The target is the bacterial protein GrpE.

Target sequence: MERNKQKNENKAATTIEVENLETERKDSNRGASPASSEEKTNEYLELLRRVKADFDNYRKRVQAEQSKLFDQVRAEFSKQLLPILDDLERLLESPGEDHQIREGAKIICQNLRDVLTTAGVESFAAVGDTFDPNIHEAIGVEHTTPELEGKIIELWQKGYRFKDKLLRPAKVKVGVKKGENINEKI

Starting minibinder: VSLKSIAKKTKTPLKKYKKIIKKLAKMDNDDDDEKKKKKRKYIRELMSMASDLASIFLSLLRLAQ

The two are predicted to dock like this:
Amino acid sequence: MERNKQKNENKAATTIEVENLETERKDSNRGASPASSEEKTNEYLELLRRVKADFDNYRKRVQAEQSKLFDQVRAEFSKQLLPILDDLERLLESPGEDHQIREGAKIICQNLRDVLTTAGVESFAAVGDTFDPNIHEAIGVEHTTPELEGKIIELWQKGYRFKDKLLRPAKVKVGVKKGENINEKI
Amino acid sequence: VSLKSIAKKTKTPLKKYKKIIKKLAKMDNDDDDEKKKKKRKYIRELMSMASDLASIFLSLLRLAQ
Repeated sequence: MERNKQKNENKAATTIEVENLETERKDSNRGASPASSEEKTNEYLELLRRVKADFDNYRKRVQAEQSKLFDQVRAEFSKQLLPILDDLERLLESPGEDHQIREGAKIICQNLRDVLTTAGVESFAAVGDTFDPNIHEAIGVEHTTPELEGKIIELWQKGYRFKDKLLRPAKVKVGVKKGENINEKI
Repeated sequence: VSLKSIAKKTKTPLKKYKKIIKKLAKMDNDDDDEKKKKKRKYIRELMSMASDLASIFLSLLRLAQ
């Protein structure tokens, strides 16, 4: 009695529930109901959010590429100015040049230095610095006291860097211990 | 203003500069008045080109902002 009662109740309840739920859902969903319109609106909003995200990512990528290009152009153009600045500075160190020429060269040198500084280009290397083969090029050596061993004795050409990038190594003369072989860099 | 336009503007001054440097390297440091006058002319030309290149580079920096 108990098995048959439970089986009949479950079978009848299941049949009625399924028919009622299917009928109600079909009728409710077939009409142009607010729920159907809201689902379509949410689909469009999700699509718009995805399109916006893709566009924002594209825009960020383009901006990053443009920034890299400008950095490369600044670095390359600065490299081309460095020999010109060297030549003018060498002219200012040379005795016997016309006063008018020297004054003009001073102004132009300062203008070039200011432009390079504004671009983010910095000079480096000074007499007394410890020689570093990563940023300095030894063009000669000099027998010195122990205090100056491995130090820059003379600056022949300034080094330059742009941000963390080496544009040009400094050309220097380095102090060496008395009796060392001095033919290494010449 | 474009990067190609700026690169084009620098090409001629840089080419001229290199030619004048080679000419100056061949000139003796003589007392000859003709050579001294010619040397001073080339030095003034170099200074003019350096000033032009500084102006072009300043224009490039304004573009990069």

All structures and binding changes here are computer predictions, not lab measurements.

What does A64M do, near the end of the binder's second helix?

Prediction: A large gain. Alanine reaches only the target's F70, while methionine lies against F70, V73 and R74. The longer, flexible side chain probably covers nonpolar surface that a methyl group leaves exposed. This mutant becomes the baseline, the design on which new swaps are made and judged.

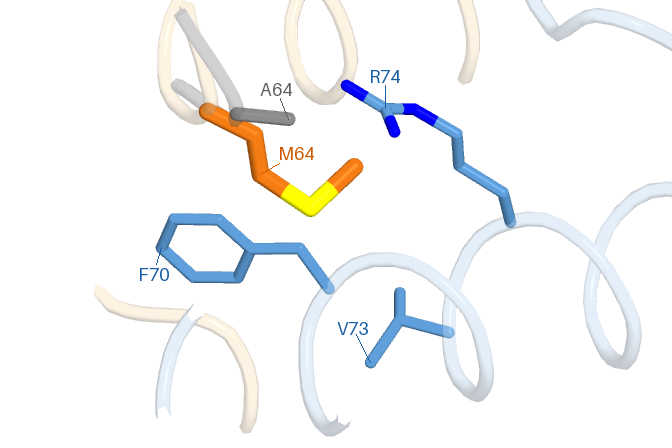
A64M beside target F70, V73 and R74, with the old side chain in gray, the new one in orange and target residues in blue. Only one of the repeated predictions is pictured each time, with dashes for its possible hydrogen bonds; the description keeps to bonds found in a majority of the models.

What about A54H and F57Y together, both in the second helix?

Prediction: The pair strongly destabilizes the complex. In the baseline, A54 rests on the target's L112, and F57 nestles among target R74, F77, S78, L81, V115 and A119. The mutant has no reliable modelled pose. Added bulk and polarity may suit this mostly hydrophobic patch poorly, but the two swaps cannot be judged separately.

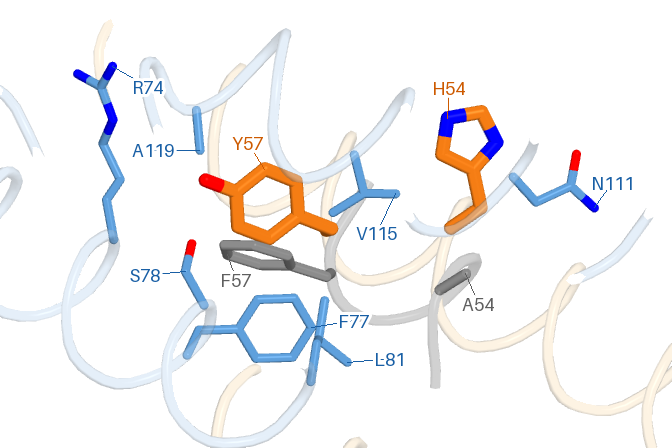
F57Y and A54H, with target residues including F77, L81, N111 and V115.

How does R40M fare, earlier in the same helix?

Prediction: A large loss. The baseline's arginine leans on the target's I101, but with methionine the binder cannot be placed with confidence. Methionine could in principle supply similar packing, so the arginine's charge may matter, perhaps because the target's acidic D98 is nearby.

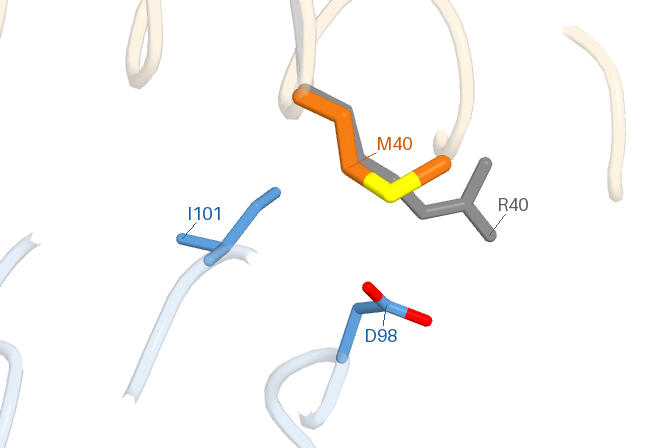
R40M with target D98 and I101.

What happens when L61V shortens a side chain late in the second helix?

Prediction: The complex is much less stable. Leucine touches target R74, T118 and A119, and valine keeps only the latter two. Elsewhere, binder L58 settles against target V115, but binder I43 and I56 lose their contacts with target I101 and F77. Valine's shorter reach and weaker preference for helices could both contribute.

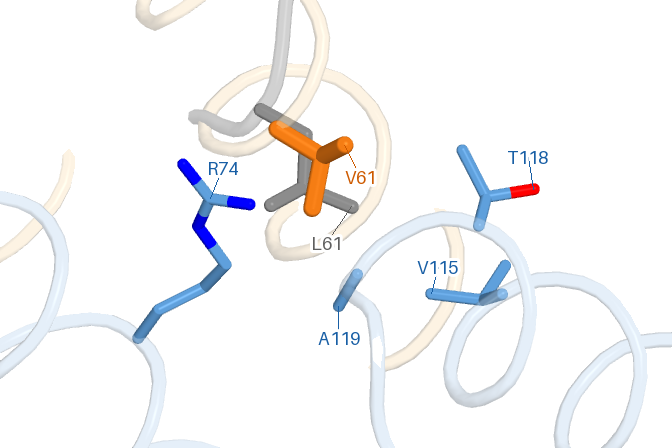
L61V with target R74, V115, T118 and A119.

And if L61G removes that side chain altogether?

Prediction: This also brings a large loss, with no dependable pose to inspect. Glycine has nothing to replace leucine's packing against target R74, T118 and A119, and its flexibility may loosen the helix too.

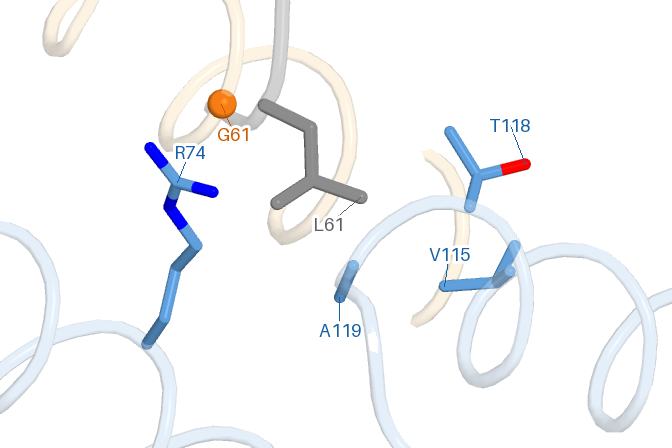
L61G beside target R74, V115, T118 and A119.

What does a bigger ring system do one turn away, with L58W?

Prediction: It stabilizes the complex. Leucine only grazes the target's V115. Tryptophan spreads across target D114, V115 and T118 and forms a hydrogen bond with N111, while binder L53 picks up target L81. A broad ring carrying a hydrogen bond donor seems well matched to this partly polar surface. L58W joins A64M in the baseline.

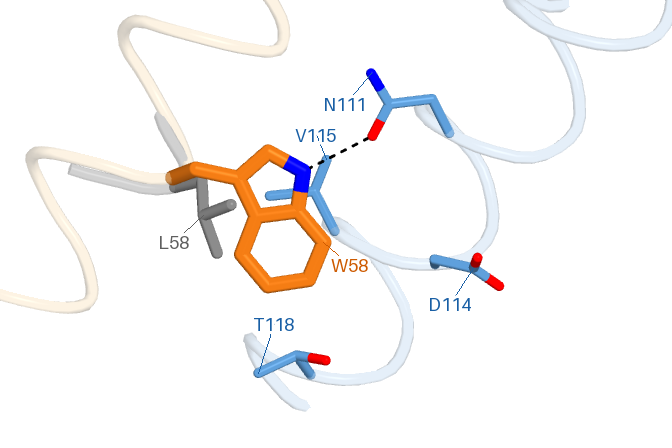
L58W with target N111, D114, V115 and T118.

How does the middle of the second helix respond to A50L?

Prediction: With a large loss. Alanine sits just within reach of target I84, L88, I108 and L112, and leucine presses against the first three. However, the salt bridge from binder R44 to target D98 disappears, as does the packing of binder S51 on target I108 and binder L53 on target L81. The extra bulk may wedge the proteins apart, even though its chemistry matches its neighbors.

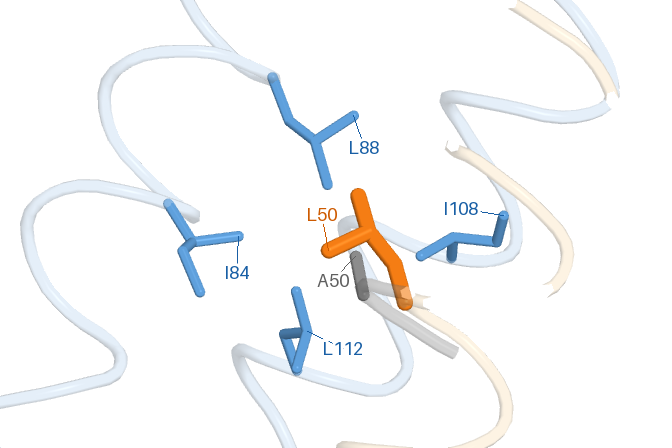
A50L among target I84, L88, I108 and L112.

What if position 61 becomes polar, through L61Q?

Prediction: The swap sharply destabilizes the complex, and the binder's placement becomes uncertain. Glutamine is roughly leucine's size, but its amide is probably a poor partner for target A119 and the nonpolar parts of R74 and T118, where leucine sits.

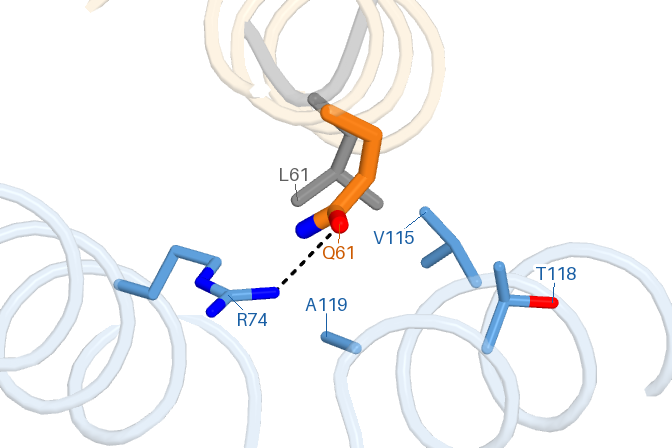
L61Q with target R74, V115, T118 and A119.

How does glutamine do elsewhere on that helix, as I56Q?

Prediction: Essentially no change. Isoleucine lies against the target's F77, which glutamine only brushes. Meanwhile, binder L3 and I6 gain contacts with target Q72 and V73, respectively. These may compensate, or the original contact may contribute little. The baseline keeps I56.

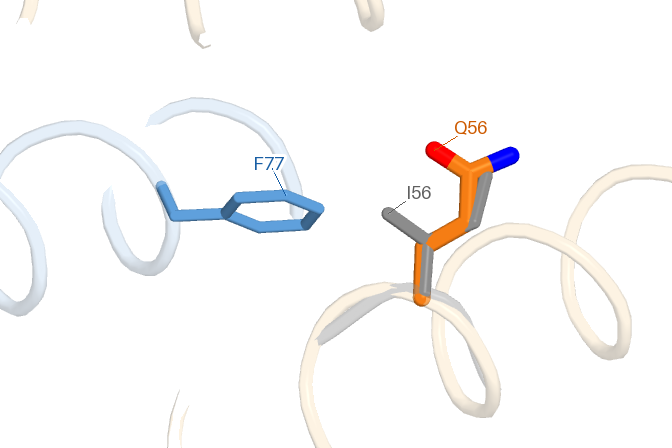
I56Q next to target F77.

What comes of the aromatic swap L61F?

Prediction: A large loss. Phenylalanine retains target R74 and A119 but trades T118 for V115. Its binder neighbor F57 loses target R74 and A119, and binder L53 leaves target L81, although binder A7 gains target F77. The ring may crowd F57, suggesting that position 61 needs a particular shape as well as a hydrophobic side chain.

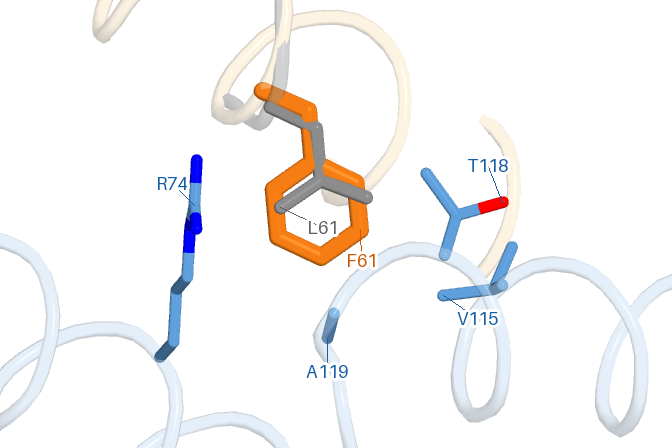
L61F alongside target R74, V115, T118 and A119.

Over on the binder's first helix, what is the effect of I21L?

Prediction: The mutant is about level with the baseline and is not kept. Both side chains merely skim the target's D87, and neither hydrocarbon has an obvious way to engage its negative charge.

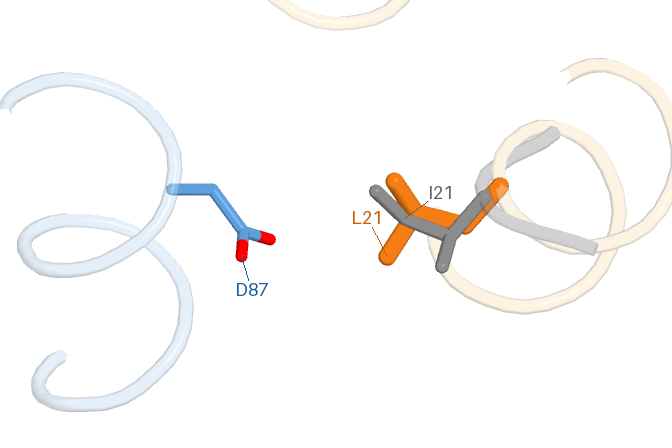
I21L near target D87.

What if I21K is combined with F57M?

Prediction: A gain. Where isoleucine hardly reached, lysine now lies against the target's D87 and forms a salt bridge with it. Methionine at 57 keeps the hydrophobic target residues F77, L81 and V115, while giving up R74, S78 and A119. Binder R40 also gains packing with target D98, and binder L53 with target F77.

The new charge pair is a plausible reason, and so is a more adaptable fit at 57, but neither swap is tested alone. Both enter the baseline.

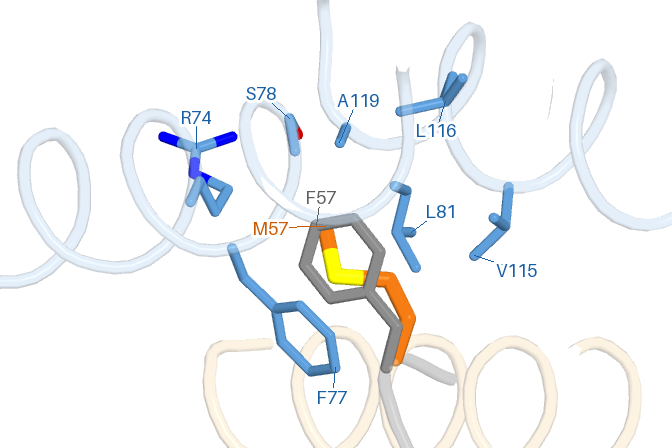
F57M with target residues including R74, F77, L81 and V115.

How do L3I and Y17R play out together in the first helix?

Prediction: They greatly destabilize the complex. Binder position 3 keeps target L69 but exchanges F70 for V73. At 17, tyrosine's packing on target I84 and hydrogen bond to D87 give way to arginine's contact with P83 and salt bridge to D87.

Binder I6, T10 and L14 gain contacts, while R40, I43 and L53 on the second helix lose some. The binder may be shifting toward its first helix at the second's expense, and either swap could be responsible.

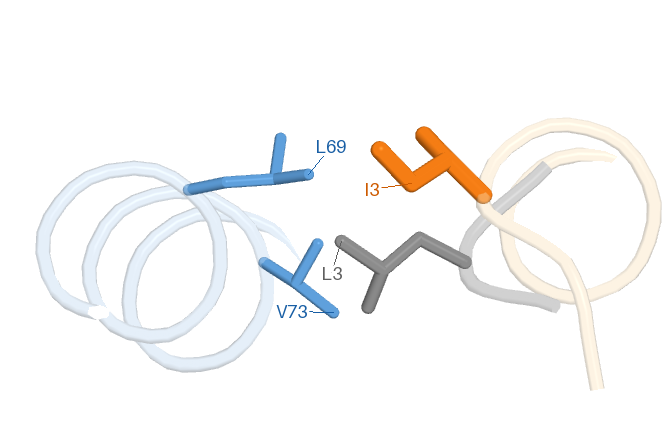
L3I with target L69 and V73, the old binder laid onto the new pose.

What about a lysine in each helix, Y17K and I56K?

Prediction: The loss is large. K17 makes no lasting target contact, forfeiting tyrosine's hold on I84 and D87, and K56 scarcely reaches the target's F77. Binder L3, T10 and L14 lose target F70, F77 and Q80, respectively, while binder I43 gains target L91 and binder L46 gains target D87 and L88. Since I56Q was tolerated, suspicion falls on losing the tyrosine, though a charge at 56 could carry its own cost.

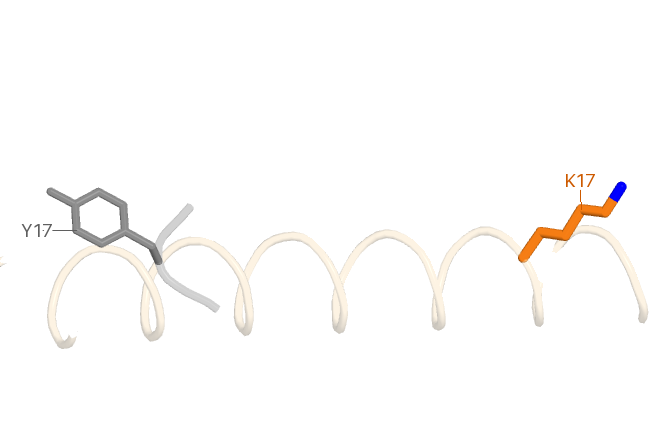
Y17K, with the old binder laid onto the new pose and no target residue close enough to draw.

What does removing a hydroxyl from the second helix do, in S48A?

Prediction: Stability stays about the same. Neither serine nor alanine makes a consistent contact with the target, which likely explains the indifference. The baseline keeps serine.

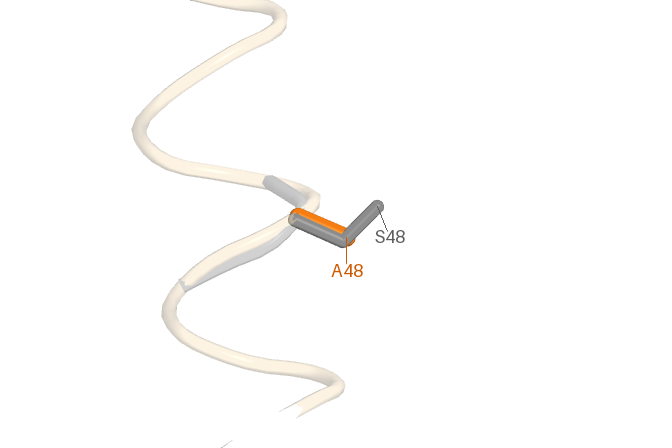
S48A, with no target residue near enough to show.

The best design overall carries I21K, F57M, L58W and A64M, which add up to a large predicted gain over the start.

Final sequence: VSLKSIAKKTKTPLKKYKKIKKKLAKMDNDDDDEKKKKKRKYIRELMSMASDLASIMWSLLRLMQ

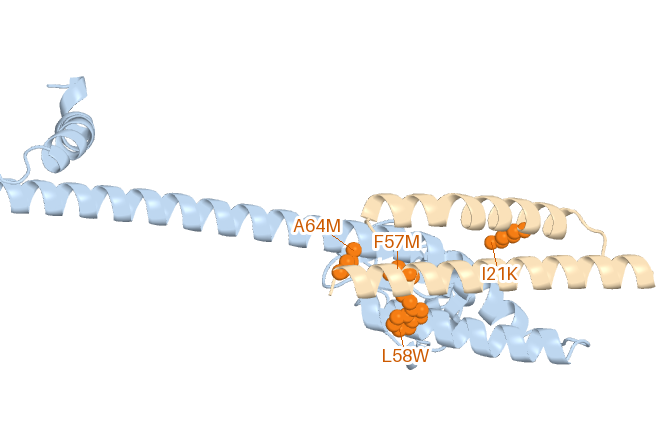
The whole final complex, with the target in pale blue, the binder in pale orange and side chains that differ from the start as orange spheres.

So what does GrpE want from a binder? The predictions favor a closely fitted hydrophobic stripe along the second helix. Binder I43 and M47 cover the target around I101 and I108, while L53, M57, L60, L61 and M64 cover the region around target F70, V73, F77, L81, V115 and A119. Larger side chains pay off at 64, with methionine, and at 58, where tryptophan combines packing with a hydrogen bond. Position 57 accommodates phenylalanine or, alongside I21K, methionine. At 61, leucine beats every smaller, polar or aromatic alternative tried.

Around that stripe, the predictions favor partners for the target's acidic residues: binder R40 and R44 for D98, and binder K21 and Y17 for D87, with the tyrosine also covering target I84. Alanine at binder position 48 and glutamine at 56 make little difference. The swaps to avoid are those that replace L61, enlarge A50 to leucine or trade R40 for methionine. Replacing Y17 and adding polar bulk at 54 and 57 also look unfavorable, though that evidence comes only from paired swaps.